# Mutating a nanobody against a YdhG-like domain-containing protein

Target, a YdhG-like domain-containing protein from a Gracilibacteria bacterium: MQTPQTIQDYISQFPQDIQIILENIKKLISETNPQLTQSINYGIPTFKHKGKNFVHFGAFKDHIGFFPGPKTIEKFKSDLQDFKISKGTIQFSLDKKIPYDLIQKIVDYKNKEEAK

Starting nanobody (VHH): QVQLVESGGGLVQAGDSLRLSCAASGRTSSIYLVAWFRQAPGKEREFVAAILWSSGKTYYADSVRGRFTISKDNAKNTVNLRMNSLKSEDTAIYYCAAVTSYQINSLSKTDEYDYWGQGTQVTVSS

The predicted pose of the binder on its target:
């Protein structure tokens, strides 16, 4: 099995309902800042800003993993009470509706912090 | 507001081909995805195929994969469904549907689609 080389290759390996969720997350991030570049790091979709990791995301057995980093998670702690979180990771259960509005808020915040 | 109008339905024989069109009008730039659904008598609407508006990426139900092709004509703001090797089981009213928000979790759930056409009948006789 080959490691995917692009986000599109990564997405294509999943069932169609997972693919649409991953496409939605990709679209939301890419539209936040056209300067973001795409790659695969740690085997999962990665957006970079000026060569540095901006966010990662991926699909797992029972959830979507979203990786905005620990500083960003600390900032959004009150909004994340209903989600499984760790140091730099948020899990969005596939049993529930993906909270695209929250993901958008997190990405917007991180984009503004990177501009400082 | 988006309006969708289907056309191209009709009566055909098993093994024939047919092409359906879905003409989109109104705020078509806000469309994220267009899908075809179908509803046979006494059954729920079921997903047939979908296309992402901007990228052109396509998705298909297993029952039609390899036989049906969804495509988009950007100049005409239409989405087409070419149906080859038609079977009697393909007899249904075919509906075009659109969503304007990327905030969907499933291609197959009808309640995630914001706009619907009125449908076009396809009847496949043996």
């Amino acid at each position: 099995m080959q490691t995917p080389q692009t986000i599109q290759d990564y997405i294509s390996q999943f069932p169609q309902d997972i693919q649409i969720i991953l496409e939605n997350i990709k679209k939301l991030i890419s539209e936040t800042n056209p300067q973001l570049t795409q790659s695969i790091n740690y085997g999962i979709p990665t957006f970079k800003h000026k060569g540095k990791n901006f966010v990662h995301f991926g699909a797992f057995k029972d959830h979507i993993g979203f990786f905005p980093g620990p500083k960003t998670i600390e900032k959004f702690k009150s909004d994340l009470q209903d989600f499984k979180i760790s140091k730099g990771t948020i899990q969005f259960s596939l049993d529930k509706k993906i909270p695209y509005d929250l993901i958008q808020k997190i990405v917007d915040y991180k984009n503004k912090e990177e501009a400082k | 507001q988006v309006q969708l109008v289907e056309s191209g339905g009709g009566l055909v024989q098993a093994g024939d081909s047919l092409r359906l069109s879905c003409a989109a009008s109104g705020r078509t730039s806000s469309i994220y995805l267009v899908a075809w659904f179908r509803q046979a008598p006494g059954k729920e609407r079921e997903f047939v195929a979908a296309i992402l508006w901007s990228s052109g990426k396509t998705y298909y139900a297993d029952s039609v994969r390899g036989r049906f092709t969804i495509s988009k004509d950007n100049a005409k703001n239409t989405v087409n469904l070419r149906m080859n090797s038609l079977k009697s089981e393909d007899t249904a009213i075919y509906y075009c549907a659109a969503v304007t928000s990327y905030q969907i979790n499933s291609l197959s759930k009808t309640d995630e689609y914001d706009y619907w056409g009125q449908g076009t009948q396809v009847t496949v006789s043996s």

The site is a helical surface where the target's nonpolar Ile20, Leu28 and Tyr100 lie among polar Gln16, Gln19 and Asn24 and charged Glu23, Lys27 and Glu31. The binder meets it with all three CDR loops. Numbering is sequential along each chain, not an antibody scheme, and every mutation is in the binder. All structures and binding outcomes here are computed, not measured.

## Design 1: p.Asn105Arg and p.Ser106Arg

Problem: Is a design with p.Asn105Arg and p.Ser106Arg expected to keep, gain or lose binding?

Solution: It is expected to lose binding, so the start remains the running best. In CDR3, Asn105 lies against target Lys97 and Ile98, and Ser106 hydrogen-bonds to target Asp17. The mutant cannot be placed reliably, but two positive charges near that lysine may be unfavorable.

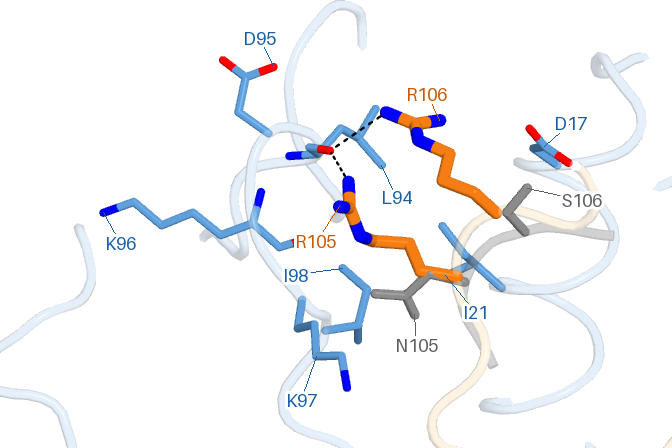
Mutations p.Asn105Arg and p.Ser106Arg (old side chains gray, new orange) near target Asp17, Lys97 and Ile98 (blue). In every panel, a dashed line is a polar contact in that particular model; the text counts only contacts that most of the models share.

## Design 2: p.Lys57Thr and p.Ile104Met

Problem: The budget covers only designs that improve binding. Does p.Lys57Thr with p.Ile104Met qualify?

Solution: It qualifies; predicted binding rises sharply, making this the running best. In CDR2, Lys57's hydrogen bond to target Gln19 gives way to Thr57 grazing target Gln8 and Glu23. In CDR3, Met104 repeats isoleucine's packing on target Ile20 and backbone bonds to target Asn24 and Tyr100. Binder Tyr102 gains contact with target Glu31 but loses its hydrogen bonds. These contacts do not explain so large a gain.

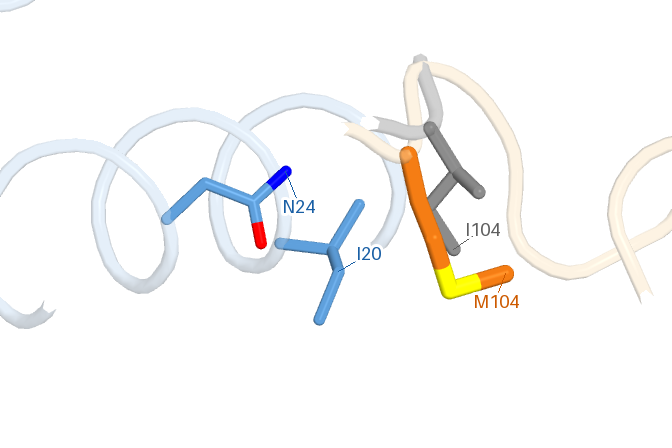
Mutation p.Ile104Met beside target Ile20 and Asn24.

## Design 3: p.Ser55Gly and p.Tyr59Ser

Problem: Do p.Ser55Gly and p.Tyr59Ser make a stronger binder?

Solution: No, it is predicted to be much weaker, and the running best stands. In CDR2, Ser55 has no lasting contact, whereas Tyr59 rests on target Gln16 and Gln19. No dependable pose emerges; removing the ring without adding bulk nearby may leave the loop unsupported.

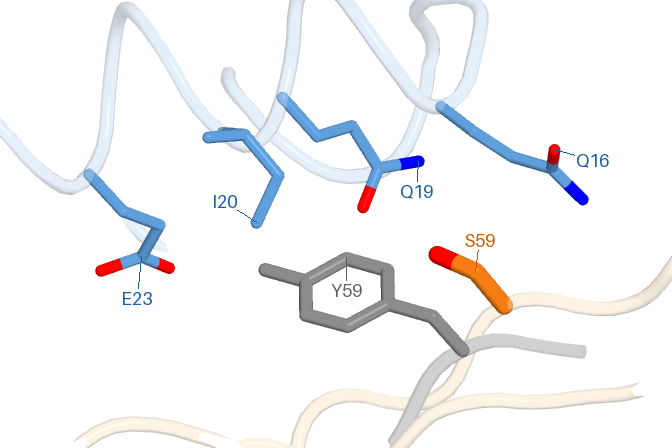
Mutation p.Tyr59Ser beside target Gln16 and Gln19.

## Design 4: p.Leu52Trp and p.Gln103Leu

Problem: With p.Leu52Trp and p.Gln103Leu, would the complex be more or less stable?

Solution: Far less stable in the model, so the pair is dropped. Leu52 in CDR2 meets target Glu23, while Gln103 in CDR3 rests on target Tyr100 and hydrogen-bonds to target Asp101. Leucine's side chain cannot make that bond, but with the mutant's placement uncertain, the cause stays open.

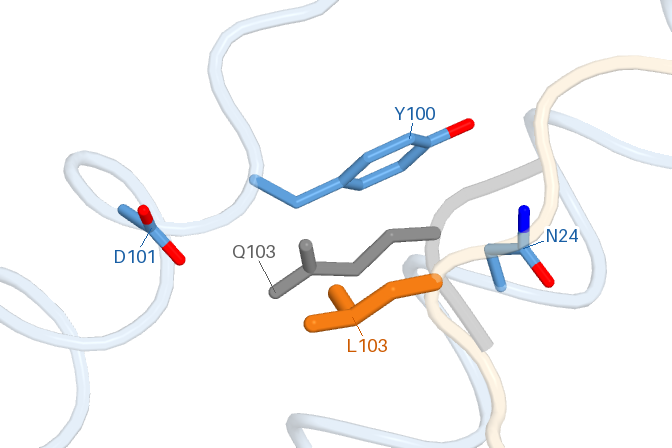
Mutation p.Gln103Leu beside target Tyr100 and Asp101.

## Design 5: p.Leu52Trp and p.Tyr102Arg

Problem: How do p.Leu52Trp and p.Tyr102Arg affect predicted binding?

Solution: Negatively, and by a wide margin, so the running best holds. Besides altering Leu52 beside target Glu23, this removes a CDR3 ring lying across target Asn24, Lys27, Leu28 and Glu31. Losing that cover without a replacement may matter, though the new contacts are unresolved.

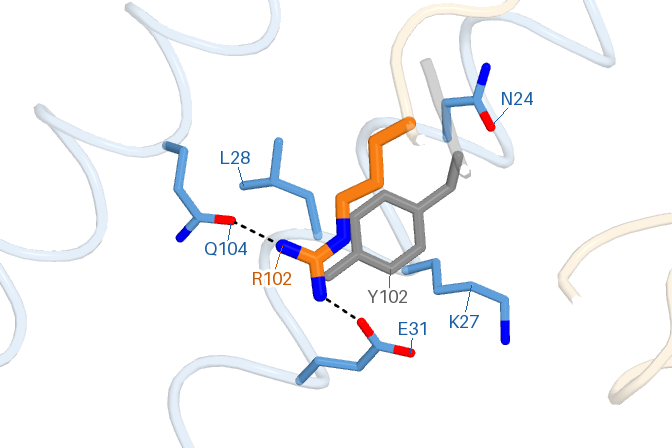
Mutation p.Tyr102Arg beside target Lys27, Leu28 and Glu31.

## Design 6: p.Ser55Gly and p.Tyr102Arg

Problem: Should we expect p.Ser55Gly with p.Tyr102Arg to keep, gain or lose binding?

Solution: A heavy loss is expected, and the pair is set aside. Gly55, like serine, makes no lasting contact. Arg102 trades the ring's packing for a salt bridge to target Glu31 and a backbone bond to target Asn24, while binder Tyr59 reaches target Ile20. A salt bridge may not repay lost packing, or glycine may loosen CDR2.

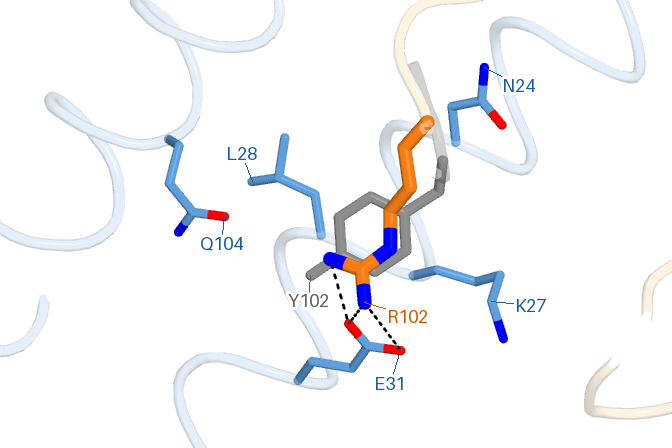
Mutation p.Tyr102Arg beside target Asn24 and Glu31.

## Design 7: p.Leu52Trp and p.Tyr59Ser

Problem: If only improved binders are funded, does p.Leu52Trp with p.Tyr59Ser qualify?

Solution: It qualifies; computed binding goes up, and both mutations join the running best. Leu52 meets only target Glu23, but Trp52 also covers target Gln19 and Ile20. Ser59 hydrogen-bonds to target Gln16 and Gln19, where tyrosine packed. Binder Tyr32 and Ser55 gain bonds to target Glu23 and Gln8, respectively. Each mutation appears in earlier losing pairs, suggesting that they complement each other: serine frees room and tryptophan fills it.

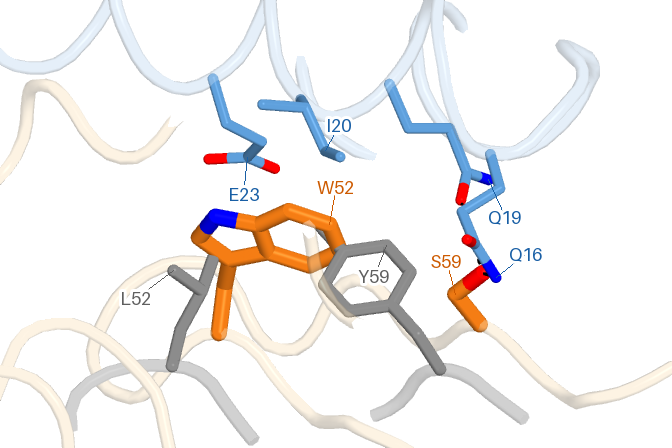
Mutations p.Leu52Trp and p.Tyr59Ser beside target Gln16, Gln19, Ile20 and Glu23.

## Design 8: p.Tyr102Arg and p.Gln103Leu

Problem: Is the design with p.Tyr102Arg and p.Gln103Leu a stronger binder?

Solution: Yes, it is predicted to be stronger and becomes the running best. Tyr102 rests on target Lys27 and Leu28 and bonds to target Gln104; Arg102 merely brushes that lysine. However, where Gln103 meets only target Tyr100, Leu103 also covers target Asn24, Lys27 and Leu28. Leucine seems to inherit the greasy patch that tyrosine vacates, which could explain why each mutation fares poorly with other partners.

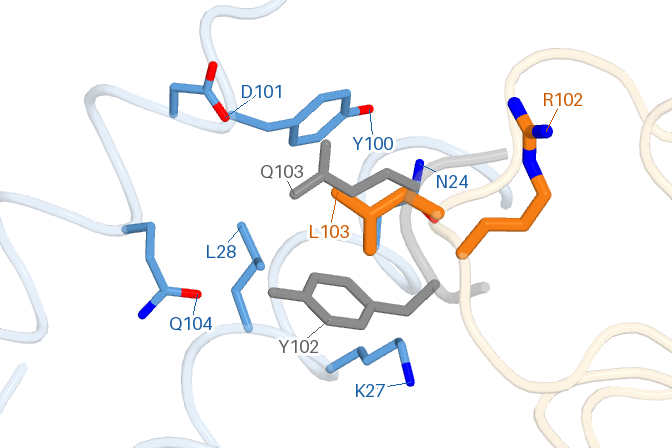
Mutations p.Tyr102Arg and p.Gln103Leu beside target Lys27, Leu28 and Tyr100.

## Design 9: p.Ser59Tyr and p.Leu107Met

Problem: Would p.Ser59Tyr and p.Leu107Met make the complex more or less stable?

Solution: Much less stable, as modelled, so neither is kept. Tyr59 swaps serine's hydrogen bond to target Gln16 for packing on target Pro15 and Gln16. In CDR3, Met107 retains leucine's contacts with target Gln16 and Ile20 and adds a backbone bond. Binder Trp52 and Thr57 also gain contacts, so contacts alone do not explain the loss. Tyrosine may crowd Trp52.

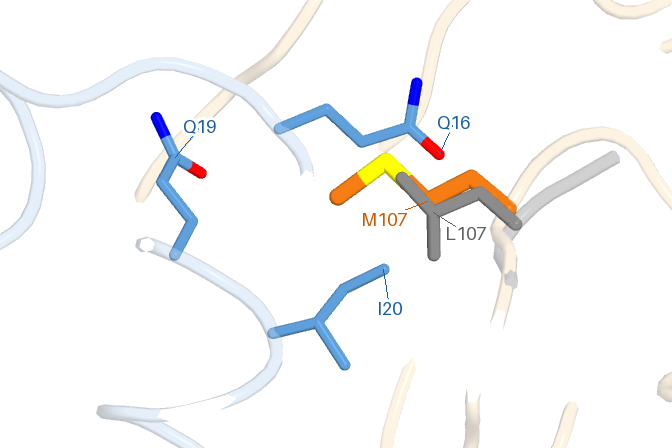
Mutation p.Leu107Met beside target Gln16 and Ile20.

## Design 10: p.Tyr32Leu and p.Thr58Ile

Problem: What is the predicted effect of p.Tyr32Leu and p.Thr58Ile on binding?

Solution: Strongly negative; the running best stays. Tyr32 in CDR1 hydrogen-bonds to the backbone of target Glu23 and Asn24 and to the latter's side chain, and lies against target Glu23 and Lys27. Leu32 keeps only the lysine contact. Binder position 58 in CDR2 just skims target Gln19 either way, so losing tyrosine is the likelier cause.

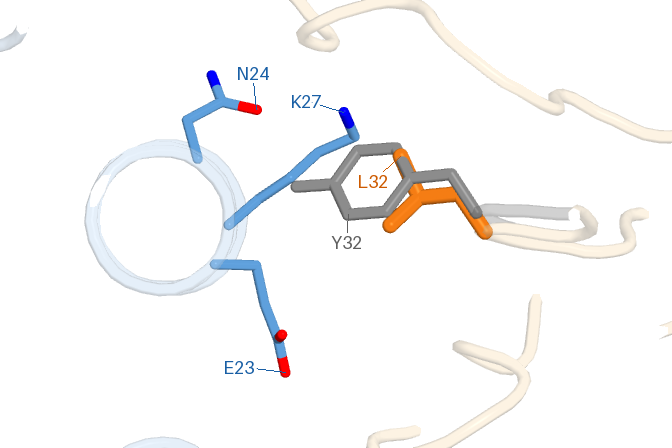
Mutation p.Tyr32Leu beside target Glu23, Asn24 and Lys27.

## Design 11: p.Tyr32Lys and p.Ser59Ala

Problem: Are p.Tyr32Lys and p.Ser59Ala likely to preserve, raise or lower binding?

Solution: They are predicted to lower it greatly and are discarded. No trustworthy pose results. Lysine would put a positive charge where Tyr32 meets target Lys27, and alanine lacks the hydroxyl that Ser59 offers target Gln16. Either could contribute.

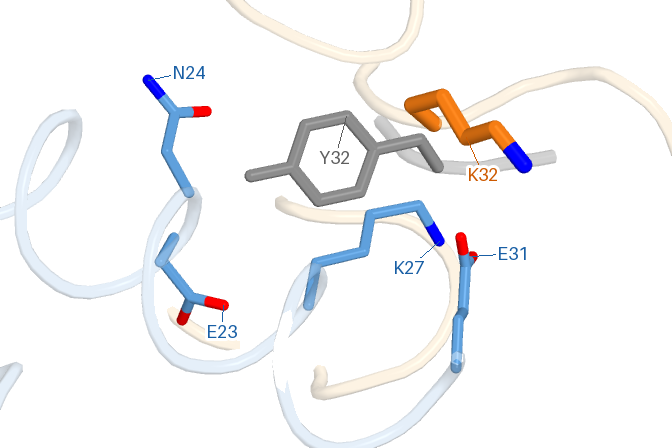
Mutation p.Tyr32Lys beside target Glu23, Asn24 and Lys27.

## Design 12: p.Thr100Pro and p.Met104Ile

Problem: On a budget reserved for better binders, does p.Thr100Pro with p.Met104Ile qualify?

Solution: It does; predicted binding rises, giving a new running best. In CDR3, Thr100 grazes target Lys27, whereas Pro100 has no persistent contact. Restored Ile104 keeps the backbone bond to target Asn24. Binder Ser101 gains hydrogen bonds to target Lys27 and Glu31, perhaps because proline stiffens the loop, although neither mutation is tested alone.

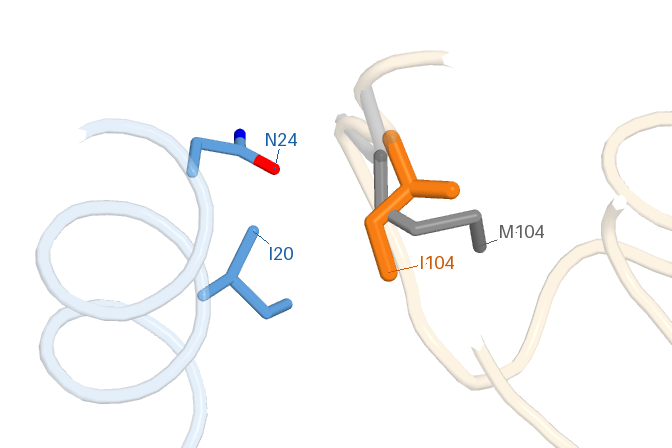
Mutation p.Met104Ile beside target Ile20 and Asn24.

## Design 13: p.Tyr32Ala and p.Ser55Asp

Problem: Do p.Tyr32Ala and p.Ser55Asp strengthen the binder?

Solution: No, computed binding is far weaker, and neither carries forward. The mutant has no reliable placement. Alanine cannot reproduce Tyr32's bonds to target Glu23 and Asn24, and aspartate may repel that same glutamate, to which Ser55 now hydrogen-bonds.

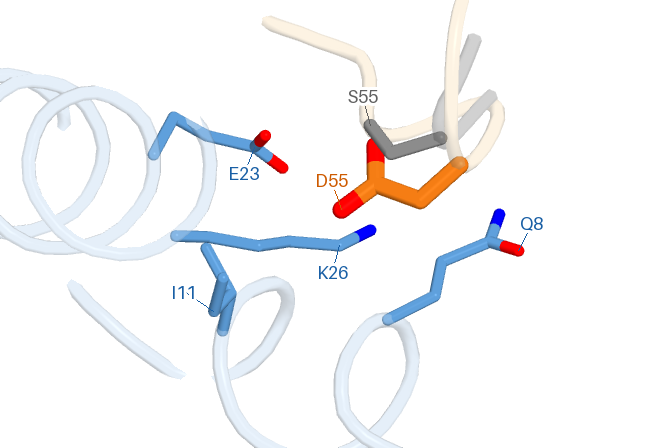
Mutation p.Ser55Asp, laid onto the earlier design's pose, near target Gln8, Glu23 and Lys26.

## Design 14: p.Thr57Lys and p.Leu103Gln

Problem: If p.Thr57Lys and p.Leu103Gln go in, is the complex more or less stable?

Solution: Far less stable by prediction, leaving the running best unchanged. Thr57 now hydrogen-bonds to target Glu23, and Leu103 covers target Asn24, Lys27, Leu28 and Tyr100. The new contacts are uncertain, but with binder Tyr102 gone, polar glutamine probably leaves that patch poorly covered.

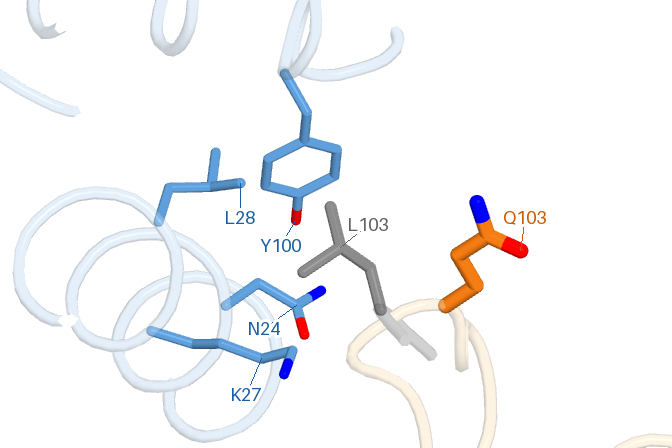
Mutation p.Leu103Gln, laid onto the earlier design's pose, near target Leu28 and Tyr100.

## Design 15: p.Tyr32Gly and p.Arg102Tyr

Problem: Briefly, what effect do p.Tyr32Gly and p.Arg102Tyr have on modelled binding?

Solution: A very negative one, so both are rejected. No convincing pose is found. Glycine removes Tyr32's bonds to target Glu23 and Asn24. Arg102 scarcely reaches target Lys27, but a returning tyrosine might compete with binder Leu103 for space.

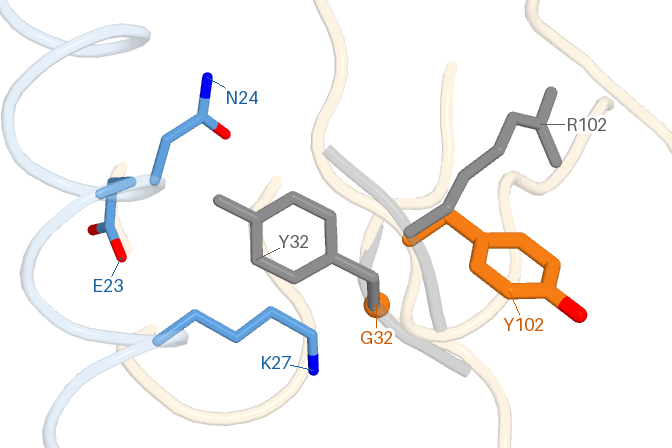
Mutations p.Tyr32Gly and p.Arg102Tyr beside target Glu23, Asn24 and Lys27.

## What this target wants

The overall best is design 12, predicted to bind far better than the start: QVQLVESGGGLVQAGDSLRLSCAASGRTSSIYLVAWFRQAPGKEREFVAAIWWSSGTTSYADSVRGRFTISKDNAKNTVNLRMNSLKSEDTAIYYCAAVPSRLINSLSKTDEYDYWGQGTQVTVSS

It carries p.Leu52Trp, p.Lys57Thr, p.Tyr59Ser, p.Thr100Pro, p.Tyr102Arg and p.Gln103Leu, and its interface is modelled with confidence.

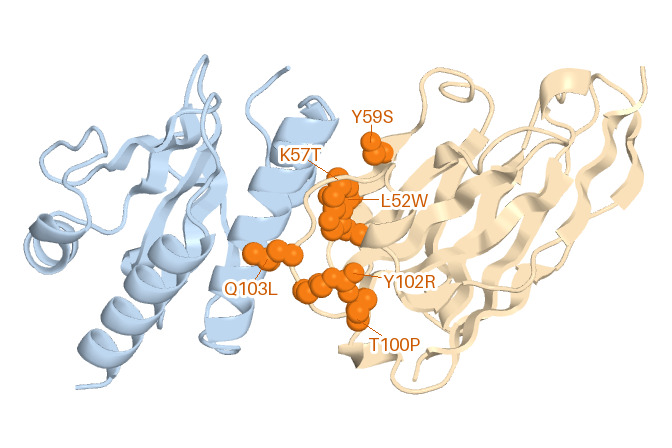
The final complex, with the target pale blue, the binder pale orange and side chains that differ from the start as orange spheres.

The predictions favor nonpolar cover on two patches: binder Trp52 and Leu107 around target Ile20, and binder Leu103 against target Leu28 and Tyr100. Binder position 104 bonds to target Asn24 through its backbone, as either isoleucine or methionine.

They also favor hydroxyl groups around those patches. Binder Tyr32 bonds to target Glu23 and Asn24, and every design replacing it fares far worse, though always with a second mutation. Binder Ser55 and Thr57 engage target Glu23, binder Ser59 engages target Gln16 and Gln19, and binder Ser101 engages target Lys27 and Glu31.

Finally, the predictions favor keeping the binder's pairs together: Trp52 with Ser59, and Leu103 with Arg102. They argue against splitting those pairs, removing Tyr32 and, more tentatively, placing an acid beside target Glu23 or trading broad packing for a salt bridge.